# Exploring a minibinder interface with a clan AA aspartic protease

The target is a clan AA aspartic protease from Bacteroidales.

Target sequence: MPKIIPFKIIQLDAKSFHPILTGRLGDDDINLILDTGASRTVLGKHITKEFPTIECEAEEAFAAGINAQTMEVEQLEIPEITIGESTFENLLVFSTNLDGISEIYQKMAGLKIDGLIGCDFLVKYKATINFKMRKIVLYP

Starting binder: NKRIEEIVEAAEELVEEAARGGDRRPERAERLLEEAKKAAESGDFESAADALSQLLRELIPLQ

Co-folded model of the target and the binder:
Amino acid sequence: MPKIIPFKIIQLDAKSFHPILTGRLGDDDINLILDTGASRTVLGKHITKEFPTIECEAEEAFAAGINAQTMEVEQLEIPEITIGESTFENLLVFSTNLDGISEIYQKMAGLKIDGLIGCDFLVKYKATINFKMRKIVLYP
Amino acid sequence: NKRIEEIVEAAEELVEEAARGGDRRPERAERLLEEAKKAAESGDFESAADALSQLLRELIPLQ
Repeated sequence: MPKIIPFKIIQLDAKSFHPILTGRLGDDDINLILDTGASRTVLGKHITKEFPTIECEAEEAFAAGINAQTMEVEQLEIPEITIGESTFENLLVFSTNLDGISEIYQKMAGLKIDGLIGCDFLVKYKATINFKMRKIVLYP
Repeated sequence: NKRIEEIVEAAEELVEEAARGGDRRPERAERLLEEAKKAAESGDFESAADALSQLLRELIPLQ
């Protein structure tokens, strides 16, 4: 059965539009940027510290541009995450320090950003993004 | 103004940290930071916010 997830459009100013998905991880409400320009899904370390990391292969780190930059990026599997009212299990994500980025979004839009949903997720679930209806449709 | 300058300053710190990380210079992030700085200085906060939004995406190393 397809999963339907609404998104809201947040403006940083009159002309800057960002689609935001809401969800839950553990006991926390989370806000995720829907970003078709990102190859990988990333969550902030501030919400992923309790999850065990998995070995990040050098090829994946290199493809993510994590060569000589501090490799505070870890790969981990999220046992269960809720996006909208849909639950996803065993979601493979990257985790990195997003505190600086989140601070900027908080100052600009009053919204704490906890991560972004990238094309790895969108391709995996064969997403349709409907800006008119402000929803994505996924086919797990 | 003062709020935008704080945001640009935070973004500058992020770009500097990325630049210190190794052989690869984050050239696009640096250009976007300059766009944000110029826009903020001229009071064009919409352009500054747009540049900052693109900068944030560029600094996430999973592009």

All structures and outcomes here are computational predictions of the interface, not measurements.

## The binder's first and third helices

Q: Binder Asp50 grazes target Asp13 and Ser16, and binder Leu52 rests on target Met108. What does D50Y+L52A do?

A: The mutant ranks lower than the start, which remains the working design. No reliable binding arrangement emerges. Alanine may be too short to cover Met108, but either edit could be responsible.

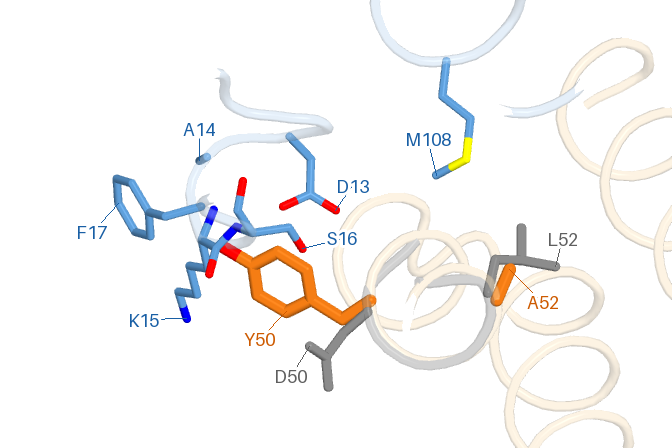
D50Y+L52A overlaid on the earlier pose near target Asp13, Ser16 and Met108, with old side chains gray, new ones orange and target residues blue. Throughout, dashed lines are the polar contacts of just the one model drawn; the text goes by what most predictions agree on, which may be fewer bonds.

Q: What about G21S, at a first-helix glycine that brushes target Gln69 and Thr70?

A: Predicted binding is improved, and G21S joins the working design. Serine makes the same light contacts. Elsewhere, binder Ser53 gains a hydrogen bond to target Asp13, while binder Ala10 loses its packing against target Ile104. The benefit may be indirect, perhaps from a less flexible backbone.

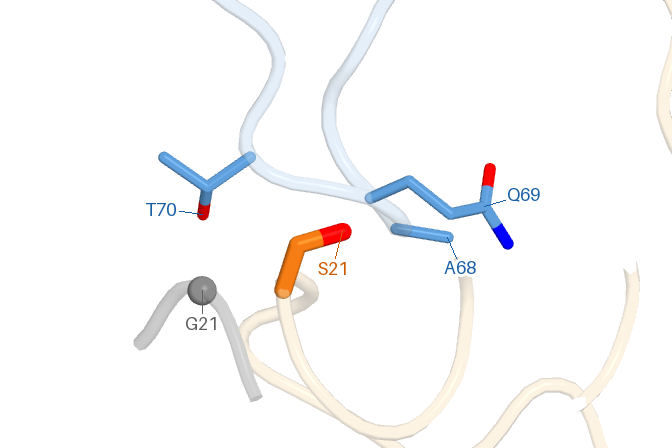
G21S beside target Ala68, Gln69 and Thr70.

Q: Binder Leu14 lies against target Gly100 and Ile101, and binder Leu56 against target Ile101, Ile104 and Tyr105. How does L14M+L56Y fare?

A: Computed binding goes down sharply. The binder's placement becomes uncertain. This hydrophobic patch may lack room for tyrosine's ring and hydroxyl, though the methionine could also contribute.

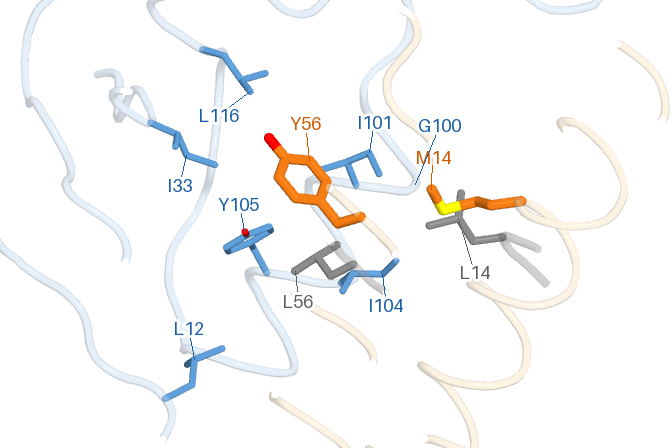
L14M+L56Y with target Gly100, Ile101, Ile104 and Tyr105.

Q: Binder Ala10 meets target Lys107, while binder Ala49 just reaches target Asp13 and Met108. What follows from A10I+A49R?

A: The mutant comes out ahead in the prediction, and both edits are kept. Ile10 packs against target Gly100, Glu103, Ile104 and Lys107. Arg49 lies on target Met108 and hydrogen-bonds to the backbone there and at target Leu12. Binder Glu6 gains a salt bridge to target Lys107, although binder Arg3 and Asp50 lose hydrogen bonds. The larger side chains probably span gaps that alanine leaves open, but their contributions cannot be separated.

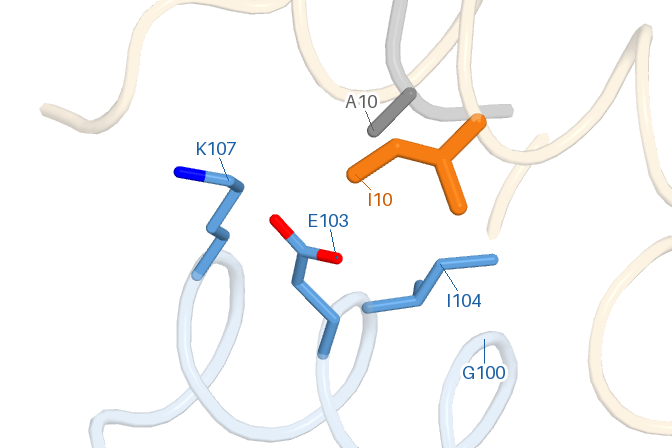
A10I among target Gly100, Glu103, Ile104 and Lys107.

Q: A11P+R49L replaces that arginine along with binder Ala11, which skims target Ile104. What happens?

A: It ranks far lower, with no dependable pose. Proline may disrupt the first helix, and leucine cannot supply arginine's side-chain hydrogen bonds.

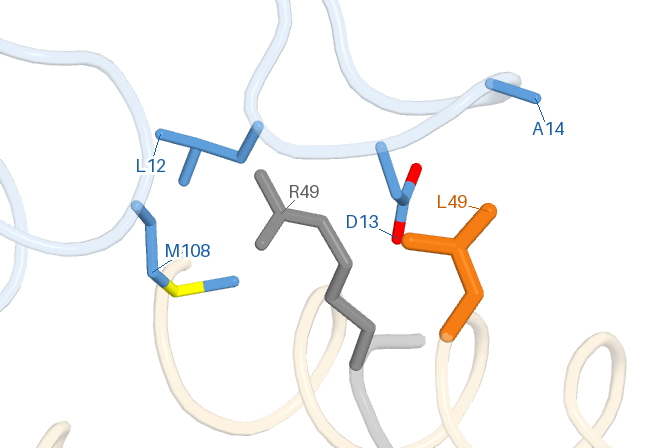
R49L overlaid on the earlier pose near target Leu12, Asp13 and Met108.

Q: Binder Glu17 has no lasting target contact, whereas binder Leu52 covers target Met108. What does E17I+L52Q change?

A: Predicted binding is greatly reduced, and the binder cannot be placed reliably. A polar glutamine plausibly suits Met108 poorly, though an effect of Ile17 cannot be excluded.

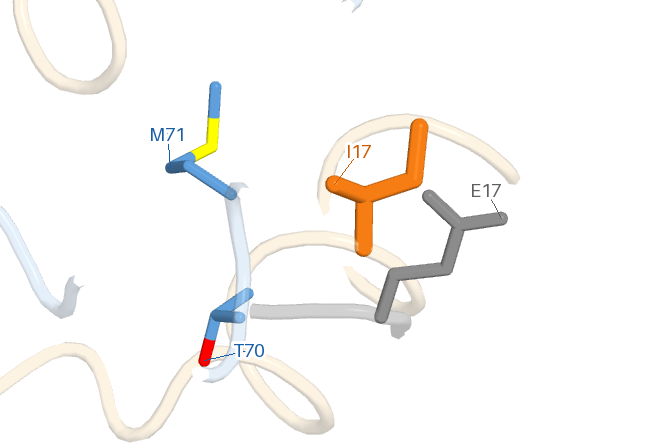
E17I overlaid on the earlier pose near target Thr70 and Met71.

## The binder's tail, loop and neighboring helices

Q: Gln63, at the binder's tip, lightly contacts target Gly37, Ala38 and Ser39. How does Q63F compare?

A: It falls behind the working design in the prediction. Phenylalanine finds no steady partner and the binder shifts. Binder Ile60 gains packing against target Ile101, but binder Pro61 leaves target Leu98, and binder Leu62 loses its backbone hydrogen bonds to target Ser39. Loosening the tail probably accounts for the drop.

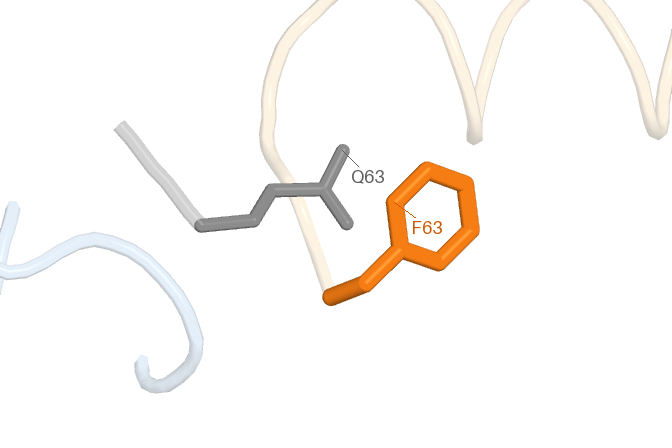
Q63F with the old binder overlaid on the new pose and no target residue close enough to draw.

Q: What is the effect of G22N, at a binder loop glycine with no regular target partner?

A: Computed binding goes down. Asn22 hydrogen-bonds to target Asn67, but the pose shifts. Despite other gains, the tail loses its packing against target Leu98 and its backbone pairing with target Ser39. The new bond seems not to repay that rearrangement.

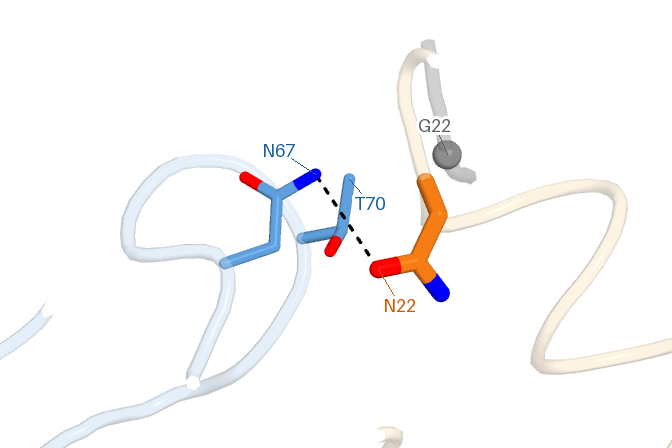
G22N near target Asn67 and Thr70.

Q: Binder Glu17 makes no steady contact, and binder Asp50 sits near the like-charged target Asp13. Where does E17P+D50S rank?

A: About level, so neither edit is kept. Pro17 stays unengaged, Ser50 grazes Asp13, and binder Leu59 gains packing against target Ile101. Any relief of charge repulsion may be small, or offset by placing proline in a helix.

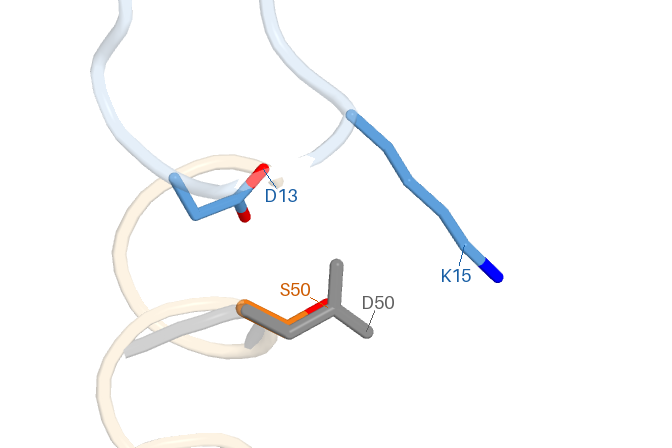
D50S beside target Asp13 and Lys15.

Q: G22S+Q63I alters the binder's unengaged loop glycine and its glutamine near target Gly37 to Ser39. What results?

A: The pair is expected to reduce affinity. Ser22 brushes target Asn67, and Ile63 settles against target Leu98 and Ile101. However, binder Pro61 loses Leu98, and binder Leu62 loses its hydrogen bonds to target Ser39. Isoleucine may draw the tail out of position, although the loop edit could also matter.

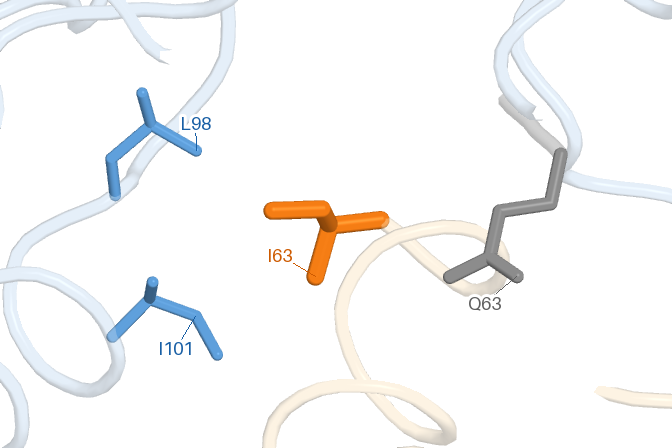
Q63I near target Leu98 and Ile101, with the old binder overlaid on the new pose.

Q: What does L52H do, replacing only the binder leucine that covers target Met108?

A: The mutant ranks far lower and has no trustworthy pose. Histidine's polar ring probably matches methionine poorly. Together with the alanine and glutamine mutants, this suggests a need for a sizeable nonpolar side chain here.

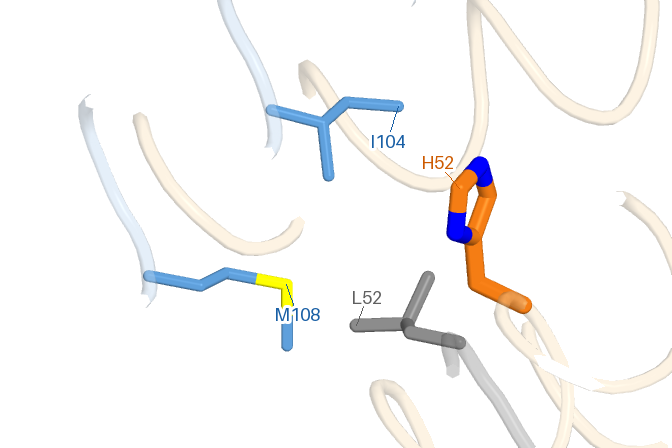
L52H with target Ile104 and Met108.

Q: Ile60 in the binder's tail only skims target Asp35, Ile101, Tyr105 and Leu116. How does I60M fare?

A: Computed binding goes up, and I60M enters the working design. Met60 packs against Ile101, binder Pro61 gains contact with target Val42 and Thr96, and binder Asp50 regains a backbone hydrogen bond to target Asp13. A flexible, unbranched side chain may let the tail sit more snugly.

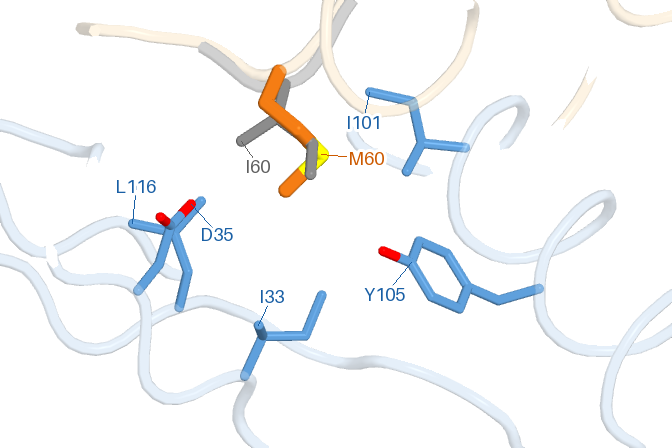
I60M among target Asp35, Ile101, Tyr105 and Leu116.

## Around the edges of the interface

Q: Asp23 in the binder's loop has no persistent target contact. What comes of D23H?

A: Predicted binding is essentially unchanged, and the edit is dropped. His23 just reaches target Asn67, while contacts elsewhere are both gained and lost, apparently to little net effect.

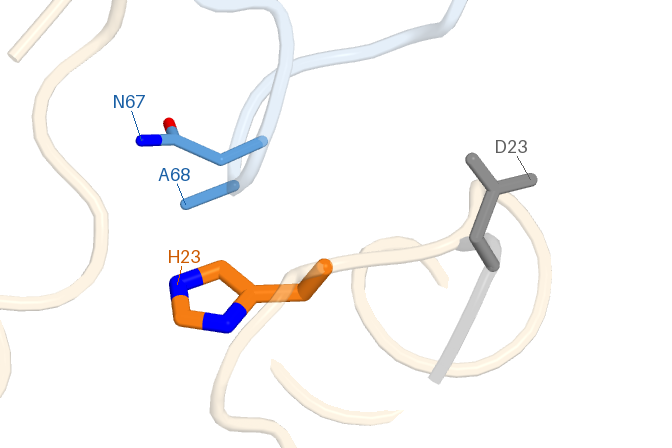
D23H near target Asn67 and Ala68, with the old binder overlaid on the new pose.

Q: Binder Ala11 makes glancing contact with target Ile104. What about A11L?

A: It comes out far behind in the prediction. Leu11 does pack against Ile104, but binder Ile7 loses that contact, and binder Arg49 loses its hold on target Met108. The extra bulk seems to displace neighbors that were already well seated.

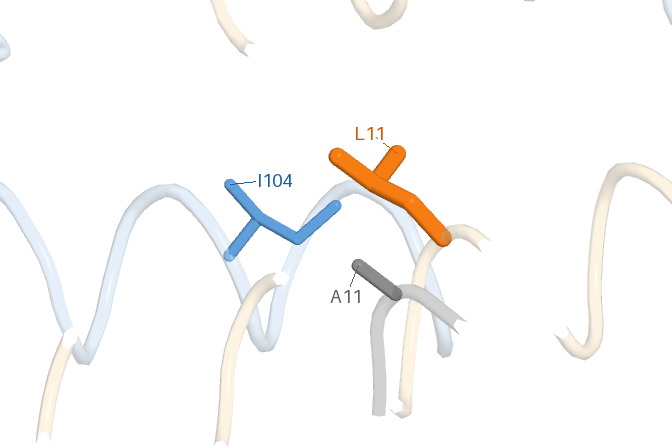
A11L beside target Ile104.

Q: D23H+L59R changes the binder's unengaged Asp23 and its Leu59, which brushes target Ile101. How does it rank?

A: Far lower, with no well-defined pose. Since D23H alone makes little difference, suspicion falls on the arginine.

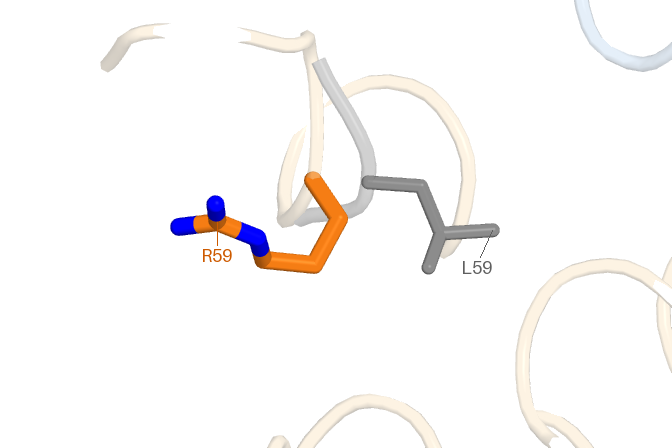
L59R, with no target residue close enough to draw.

Q: And L59R alone, at that same light contact with target Ile101?

A: Predicted binding drops steeply, so this edit suffices for a large loss. Arg59 still grazes Ile101, but binder Ile10 leaves target Gly100, and binder Asp50 and Leu62 lose backbone hydrogen bonds to target Asp13 and Ser39, respectively. A long, charged side chain beside the hydrophobic patch may unsettle the wider fit.

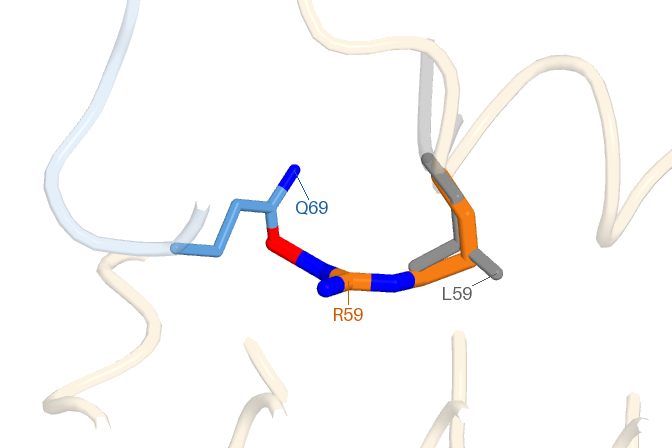
L59R near target Gln69.

Q: What does E58H do at a third-helix glutamate with no stable target contact?

A: The mutant ranks lower. His58 has no steady partner either, so the contacts do not explain the result.

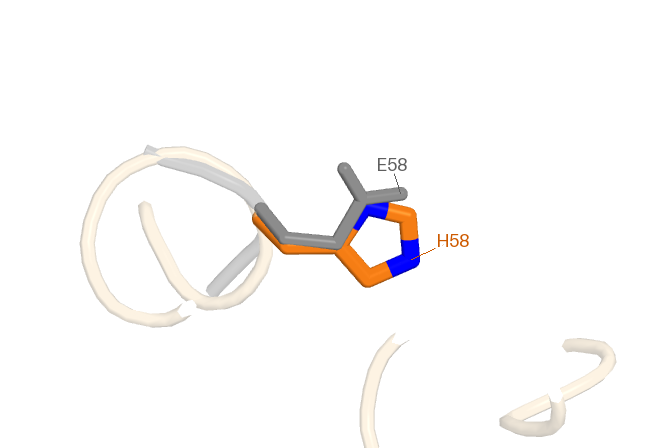
E58H, with no target residue near enough to show.

Q: Ser42, in the binder's second helix, has no consistent target contact. How does S42A compare?

A: Computed binding stays about the same, and serine is retained. Alanine is equally unengaged, as expected of a position outside the interface.

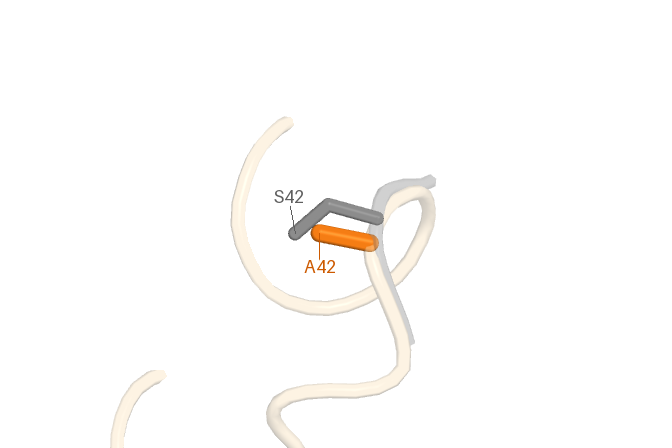
S42A, with no target residue within drawing range.

## The whole interface

The best design carries A10I+G21S+A49R+I60M. It ranks far higher than the start, and its interface is predicted with confidence.

Final binder: NKRIEEIVEIAEELVEEAARSGDRRPERAERLLEEAKKAAESGDFESARDALSQLLRELMPLQ

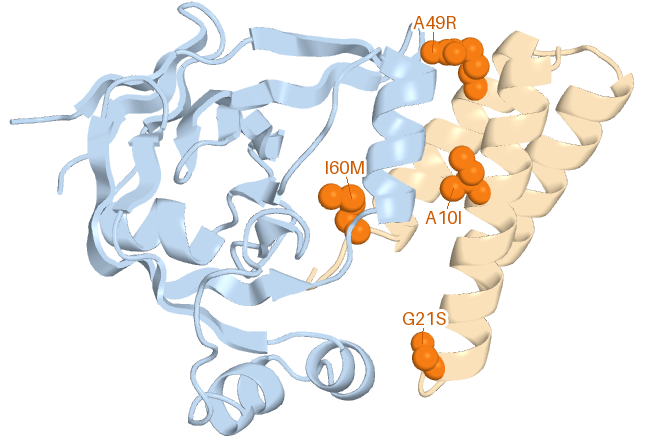
The final complex, with the target pale blue, the binder pale orange and side chains that differ from the start as orange spheres.

The predictions favor hydrophobic coverage of the target helix from Gly100 to Met108, supplied by binder Ile7, Ile10, Leu14, Leu52, Leu56 and the flexible Met60. Polar contacts border this patch: binder Glu6 pairs with target Lys107, binder Arg49 bonds to the target backbone, and binder Ser53 bonds to target Asp13. Serine is preferred to glycine at binder position 21. In the binder's tail, Pro61 and Leu62 provide nonpolar packing around target Val42, with the Leu62 backbone bonded to target Ser39.

On the binder, the predictions disfavor polar or very small residues at 52, leucine at 11, arginine at 59 and histidine at 58. They also suggest caution in replacing Leu14 and Leu56 together, and in edits at 22 or 63 that cost the tail its backbone pairing with the target.